The target is tRNA pseudouridine synthase D from Enterobacterales.

Target sequence: MPNVFGIGGSNLQGRAALGANQYSGGADRNKRSFWLSAARSALFNQIVAERLKKADVNQVVDGDALQLAGRGSWFVATTEELAELQRRVNDKELMITAALPGCGEWGTQREALAFEQAAVAAETELQALLVREKVEAARRAMLLYPQQLSWNCGMTSP

Starting minibinder sequence: SLRVMIIIAINLLKDHPDDPEVIEMAKELYKEDKELFEKRIKTFAEMIGDPEIVEKFLKIVNS

Backbone model:
Amino acid sequence: MPNVFGIGGSNLQGRAALGANQYSGGADRNKRSFWLSAARSALFNQIVAERLKKADVNQVVDGDALQLAGRGSWFVATTEELAELQRRVNDKELMITAALPGCGEWGTQREALAFEQAAVAAETELQALLVREKVEAARRAMLLYPQQLSWNCGMTSP
Amino acid sequence: SLRVMIIIAINLLKDHPDDPEVIEMAKELYKEDKELFEKRIKTFAEMIGDPEIVEKFLKIVNS
Repeated sequence: MPNVFGIGGSNLQGRAALGANQYSGGADRNKRSFWLSAARSALFNQIVAERLKKADVNQVVDGDALQLAGRGSWFVATTEELAELQRRVNDKELMITAALPGCGEWGTQREALAFEQAAVAAETELQALLVREKVEAARRAMLLYPQQLSWNCGMTSP
Repeated sequence: SLRVMIIIAINLLKDHPDDPEVIEMAKELYKEDKELFEKRIKTFAEMIGDPEIVEKFLKIVNS
């Protein structure tokens, strides 16, 4: 019996096919995890992009998941706290997060959850892949600085 | 589908532009459908607000 999936390390087309067809089995588990991580990042980037279209990209909305700066923990913004939470985001004590979509709860609630779901609504195939592969949903802080383009000199000067 | 694989490849190029396996995957997908790949790169560049990424990624896949 030929091992058509055992050749995934020999060429990119085999690896791309394994990434797209992981449900057929036989894939390298490290490569599968790598490609699923990229799929999550693709959806995360779409959510971030939609958020950056807002007039005030730093505005905390009802139901946002806010991460303590320098920590992995986060909590859900409530309507009663929005003014104080906005101050803490402006002071860089808290970071607004976006979903890494997957199985289970995304972490946001109410307005923020609806926004995130709408942002990726057209990507049904990517979302289905993540759910089928049992990738757990998570939160990732939004990086407000364009670090990948070497913007640090002009923007980081006090 | 091919569209999904291209989306994944472009996001891998963003995060791992020097990874030979990522570059090879992107080149093979580019050969399979150049028009779709270019469209997805342009969409991605607009999404992240960086028009220079289009030239950068096309240079990689044509190398």

Every structure here is predicted, and every binding outcome is computed from those structures rather than measured.

## Mutant 1

Following N11→E and E52→G, predicted binding to the target is enhanced. On the binder's first helix, N11 rests against target A42 and hydrogen-bonds to target N45. Glutamate keeps both contacts and adds target A38 and S41, plausibly because it is longer. Position 52, on the fourth helix, has no lasting target contact in either form. As the binder shifts, its M5 meets target W35 and its H16 leaves target F34. Both edits enter the running best.

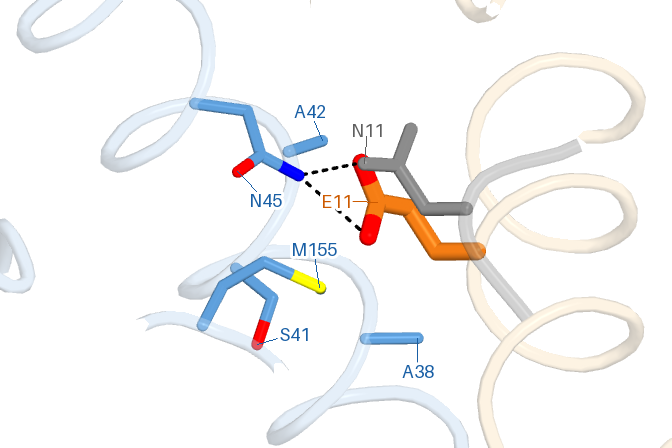
Binder edit N11→E, with the old side chain gray, the new one orange, and target A38, S41, A42, N45 and M155 blue. In every panel, a dashed line is a polar contact in that particular model; the description keeps to bonds found in a majority of the models.

## Mutant 2

Applied to the running best, S1→N, E21→Q and M25→R are predicted to disfavor binding. At the binder's N-terminus, asparagine still hydrogen-bonds to target E125, but the backbone bond is lost. On the second helix, neutral Q21 gives up the salt bridge to target K31, and R25 abandons methionine's packing against target W35. The shifted binder also loses first-helix contacts with target W35 and L126. Any of these losses could matter, and the edits are dropped.

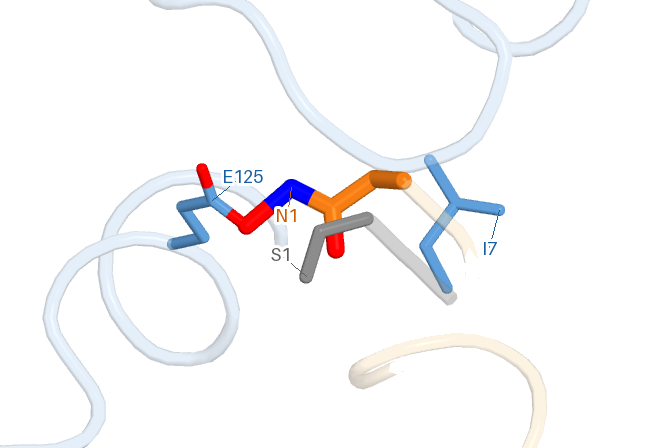
Binder edit S1→N, with target I7 and E125.

## Mutant 3

Under R3→Y, E11→F and F44→N, predicted affinity goes down sharply. The binder cannot be placed reliably, so only the old contacts offer clues. Tyrosine lacks the charge for R3's salt bridge to target E123, and phenylalanine's ring cannot replace E11's hydrogen bond to target N45. Binder F44, on the third helix, only grazes N45, though it might support the binder's own fold. The running best stands.

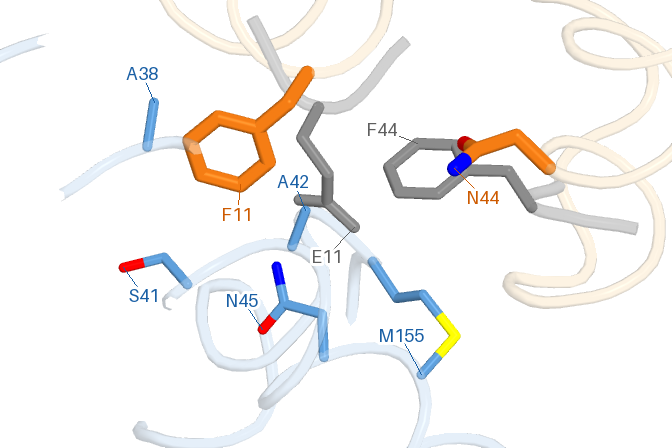
Binder edits E11→F and F44→N, with target A38, S41, A42, N45 and M155.

## Mutant 4

Following D15→Q, T43→R and F57→T, modelled binding is enhanced. On the first helix, D15 has no stable partner, whereas the longer glutamine hydrogen-bonds to target S41. Binder R43 brings a positive charge near target K53, normally unwelcome, and position 57 stays out of contact.

The pose adjusts so that binder H16 regains target F34, while binder E11 and M47 lose their packing against target A42 and N45, respectively. The new hydrogen bond is a plausible source of the gain, but it is not tested alone. All three edits are carried forward.

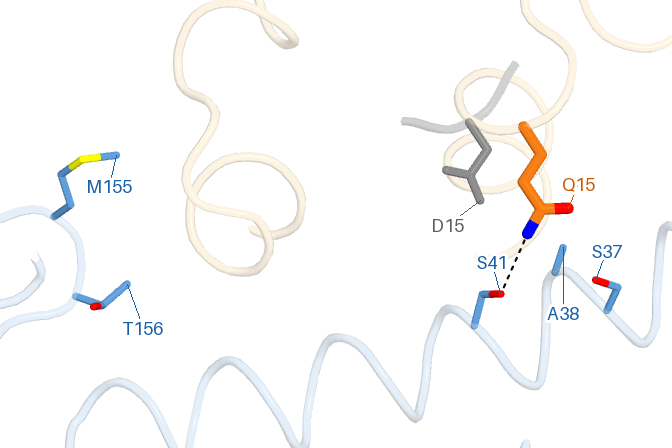
Binder edit D15→Q, with target S37, A38, S41, M155 and T156.

## Mutant 5

Applied to the running best, Q15→I, E24→R and E46→Q strongly disfavor predicted binding. Isoleucine has no polar side-chain group, and the hydrogen bond to target S41 disappears. Binder positions 24 and 46 lose only glancing contacts, with target G9 and M155. In the altered pose, binder E11 meets target A42 and binder R40 forms a salt bridge with target E123, apparently without making up the loss. None of the edits is kept.

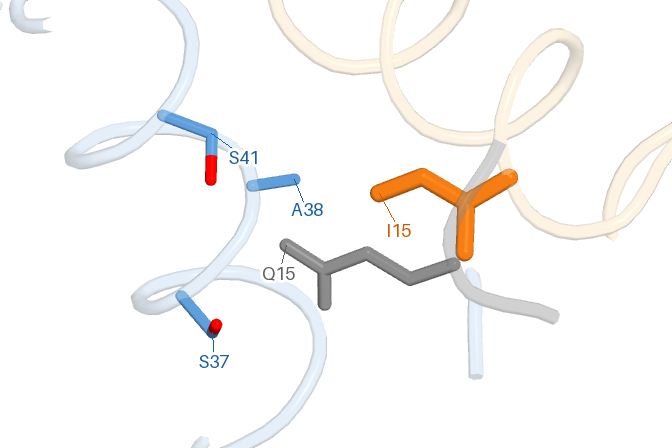
Binder edit Q15→I, with target S37, A38 and S41.

## Mutant 6

Under L12→I, D19→N and E32→Y, computed affinity goes down. Binder I12 retains leucine's contacts with target F34 and A38 and adds W35, but the binder moves and its Q15 loses the bond to target S41. Isoleucine branches close to the backbone and may fit less comfortably here. Binder loop position 19 also loses faint contacts with target F5 and F34, while position 32 stays uninvolved. The edits are set aside.

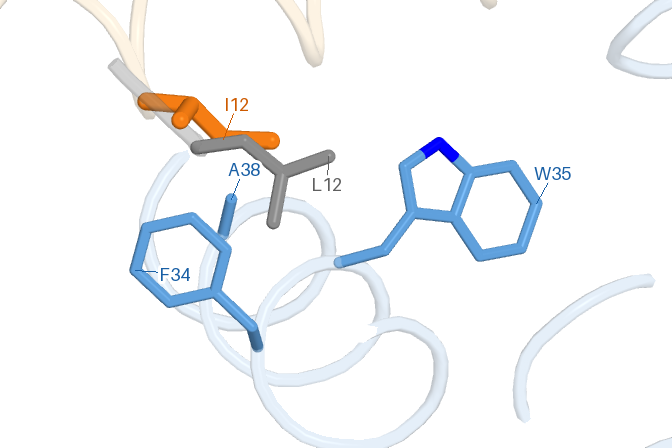
Binder edit L12→I, with target F34, W35 and A38.

## Mutant 7

Following E11→V and H16→Y, predicted binding is greatly reduced. Valine sits against target A38 and A42, but its side chain cannot hydrogen-bond to target N45. In the loop after the first helix, tyrosine only brushes target F34, where histidine packs. Binder Q15 also loses its bond to target S41 as the pose changes. Losing two neighboring polar contacts together may explain the size of the drop, and neither edit is retained.

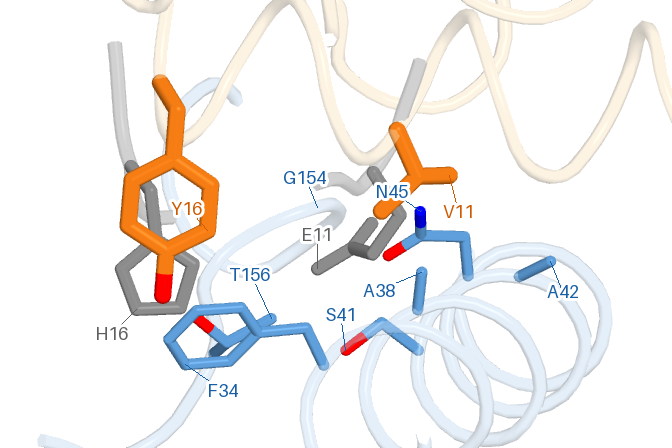
Binder edits E11→V and H16→Y, with target F34, A38, S41, A42, N45, G154 and T156.

## Mutant 8

Applied to the running best, I8→M and E11→R are predicted to disfavor binding heavily, and no trustworthy pose emerges. Binder I8 ordinarily nestles among target W35, A39 and L126, a hydrophobic patch that the longer, more flexible methionine may suit less well. Arginine reverses the charge and adds bulk where binder E11 meets target A38, S41 and N45. Either change could be responsible, and both are discarded.

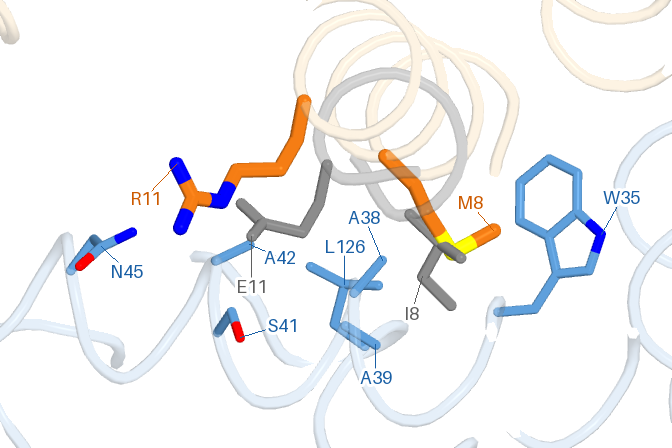
Binder edits I8→M and E11→R, with target W35, A38, A39, S41, A42, N45 and L126.

## Mutant 9

Under H16→Y, M47→I and K56→E, expected affinity holds steady. On the third helix, I47 keeps contact with target Q46 and trades target A49 for N45. Binder Y16 again only skims target F34, and position 56 has no stable partner.

The shifted binder loses its Q15 bond to target S41 with no clear net cost, so that bond is either dispensable here or compensated. Tolerance of Y16 also suggests that E11→V is the larger problem in mutant 7. The running best is unchanged.

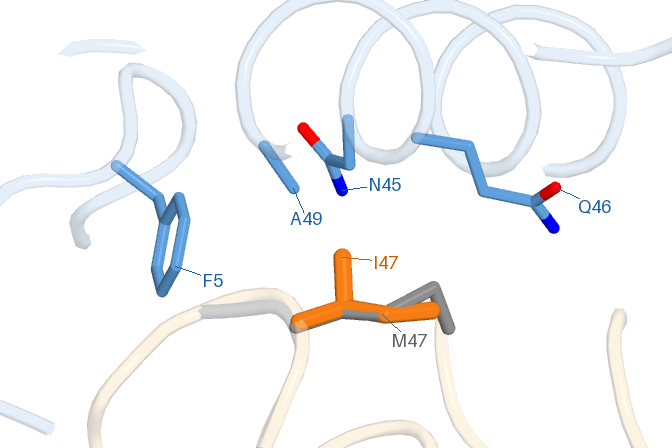
Binder edit M47→I, with the old binder laid onto the new pose, beside target F5, N45, Q46 and A49.

## Mutant 10

Following S1→M, E21→K and E32→D, modelled binding is greatly reduced. Methionine loses serine's hydrogen bonds to target E125 in a shifted pose. Binder E21 lies against target V4 and F5 and pairs with target K31, and lysine replaces that attraction with neighboring positive charges. Position 32 remains out of contact. As in mutant 2, positions 1 and 21 change together, so their effects cannot be separated. The edits are dropped.

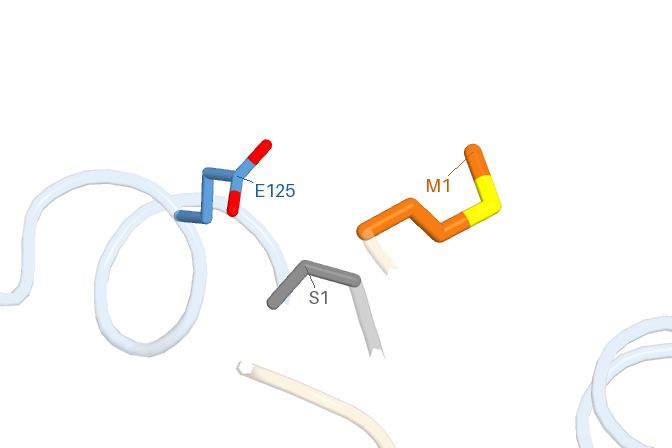
Binder edit S1→M, with target E125.

## Mutant 11

Applied to the running best, L12→A, E28→D and M47→I favor predicted binding. Binder A12 contacts target W35 in place of F34 and A38, and on the second helix E21 and V22 now settle against target K31 and W35, respectively. The small alanine may make room for this rearrangement.

Binder D28 loses glutamate's faint contacts with target G9 and R15, while I47 again meets target N45 and Q46. Since M47→I also appears in the neutral mutant 9, it is a less obvious explanation, though no edit is isolated. All three join the running best.

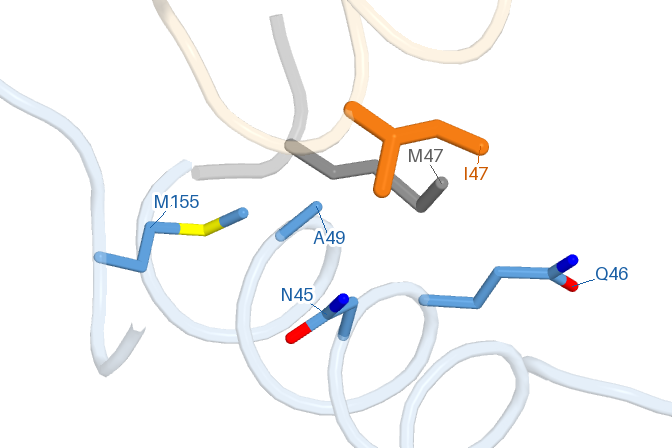
Binder edit M47→I, with target N45, Q46, A49 and M155.

## Mutant 12

Under V22→A, K42→R and K56→R, predicted affinity stays about level. Binder position 22 exchanges target W35 for F34, which binder A12 now also reaches, so one aromatic contact may substitute for another. Both lysine-to-arginine edits preserve charge at positions with no lasting target contact. The running best stays as it is.

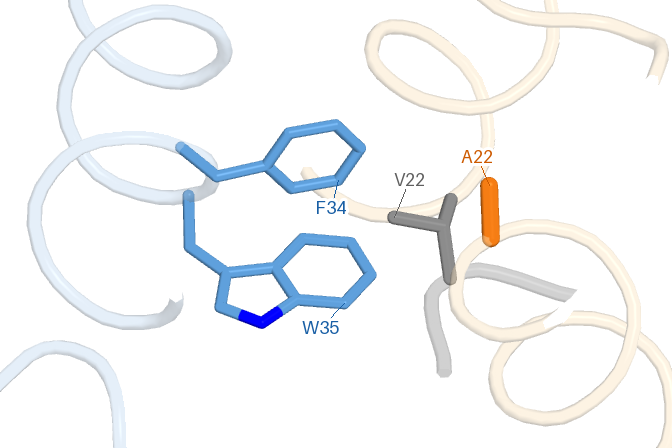
Binder edit V22→A, with target F34 and W35.

## Mutant 13

Following I10→L and I48→L, computed binding is essentially unaltered. Position 10 lies on the first helix but does not engage the target, and position 48, on the third, rests against target N45 with either side chain. Both swaps preserve size and hydrophobicity, which is consistent with the outcome. Neither is adopted.

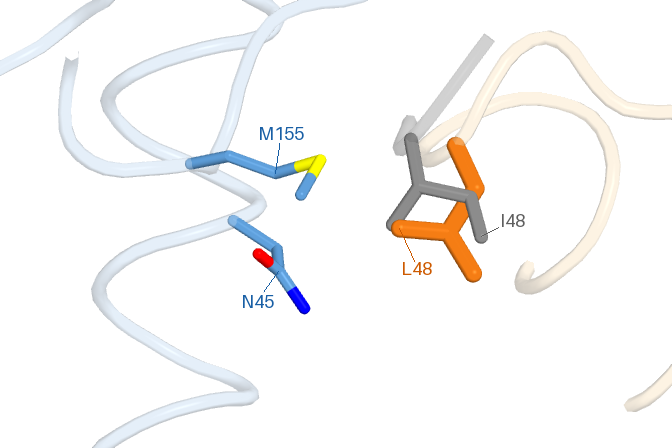
Binder edit I48→L, with target N45 and M155.

## Mutant 14

Applied to the running best, E24→Q and I48→L are binding-neutral in the prediction. Glutamine removes a charge from a second-helix position that has no stable target partner. Leucine again maintains the packing against target N45, even though the binder moves. The edits are not carried forward.

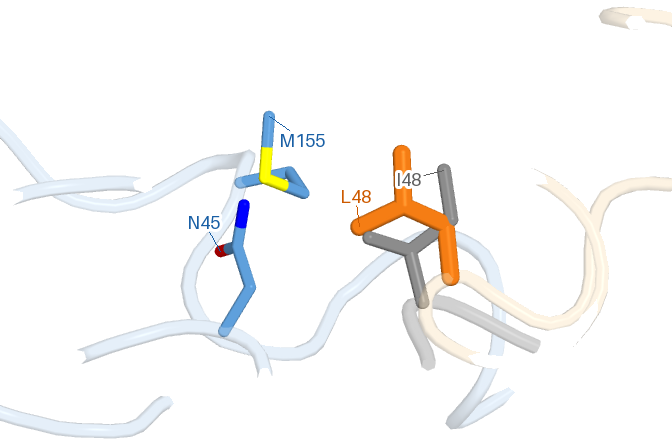
Binder edit I48→L, beside target N45 and M155.

## Mutant 15

Under E24→Q, D28→E and F44→H, modelled affinity holds steady. The pose shifts, but binder Q24 remains out of contact, E28 just reaches target N11, and H44 grazes target N45 as phenylalanine does. These positions seem peripheral enough to tolerate related side chains. The running best stands.

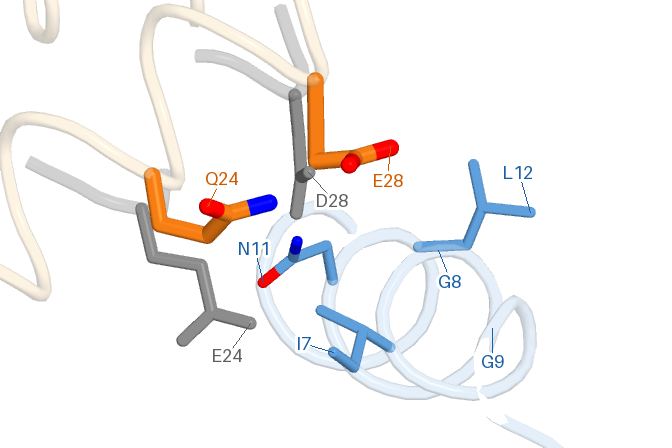
Binder edits D28→E and E24→Q, with target I7, G8, G9, N11 and L12.

## Mutant 16

Following I8→L, K14→L and G49→I, predicted binding is reduced. Binder L8 keeps target A39 and L126 but exchanges the broad ring of W35 for the small A38, which may weaken the hydrophobic center of the interface. Binder L14 and I49 gain only marginal contacts with target C153 and L52, and the shift brings binder Q15 against target S37. The edits are left behind.

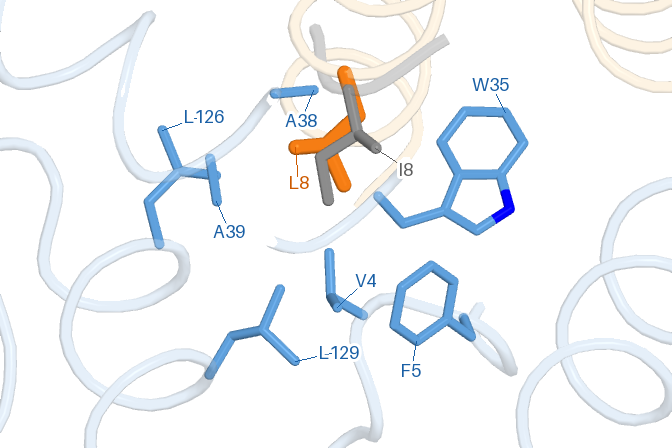
Binder edit I8→L, with target V4, F5, W35, A38, A39, L126 and L129.

## Mutant 17

Applied to the running best, K31→R and I48→L are expected to be binding-neutral. The binder's own position 31, on the second helix, stays positive and out of contact, while L48 again meets target N45. Binder V4 loses its packing against target L126 at little apparent cost. Neither edit is kept.

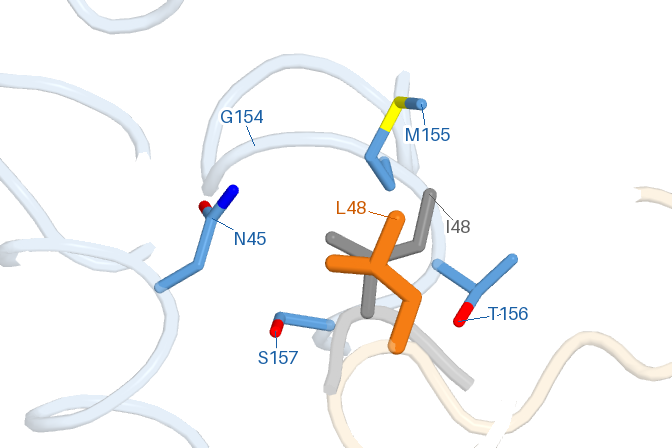
Binder edit I48→L, with target N45, G154, M155, T156 and S157.

## Mutant 18

Under D28→F, I47→R and I48→T, predicted affinity falls steeply. Binder F28 gains contact with target L12, but the third helix loosens its hold on target N45: R47 lies against target Q46 and A49, and the smaller, polar T48 hardly reaches N45. The shift also separates binder V4 from target L126, a loss tolerated in mutant 17. Removing the hydrophobic pair at 47 and 48 therefore seems a likelier cause. The edits are discarded.

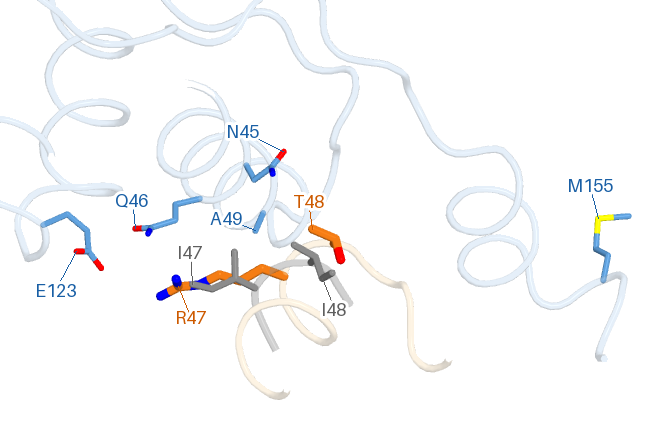
Binder edits I47→R and I48→T, with target N45, Q46, A49, E123 and M155.

## The overall best

Mutant 11 is the best design, with a confidently modelled interface and far better predicted binding than the start. It carries N11→E, L12→A, D15→Q, E28→D, T43→R, M47→I, E52→G and F57→T.

Final sequence: SLRVMIIIAIEALKQHPDDPEVIEMAKDLYKEDKELFEKRIKRFAEIIGDPGIVEKTLKIVNS

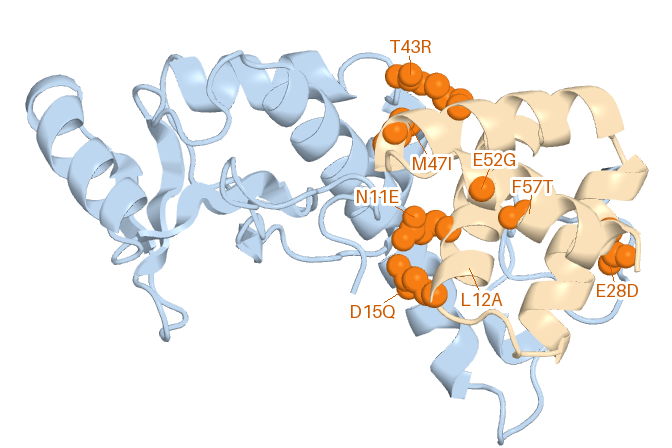
The whole final complex, with the target pale blue, the binder pale orange, and side chains that differ from the start as orange spheres.

## What this target wants

The predictions favor a first helix that combines hydrophobic packing with well-placed polar groups, although every preference is inferred from edits made in combination. Binder V4, I7 and I8 cover target L126, with isoleucine at 8 also reaching target W35 and A39. A small alanine at 12 joins binder V22 and M25 around W35. Glutamate at 11 and glutamine at 15 supply hydrogen bonds to target N45 and S41.

Around this center, the favored binder hydrogen-bonds through S1 to target E125, pairs R3 with target E123, and offers acidic D19 and E21 to target K31. Its positions 47 and 48 are hydrophobic beside target N45 and Q46, with either isoleucine or leucine serving at 48.

Conservative changes outside these contacts make little predicted difference. The predictions argue against methionine or leucine at binder position 8, hydrophobic or positive residues at 11, isoleucine at 12 or 15, replacing S1 and E21 together, and charged or polar substitutes at 25, 47 and 48.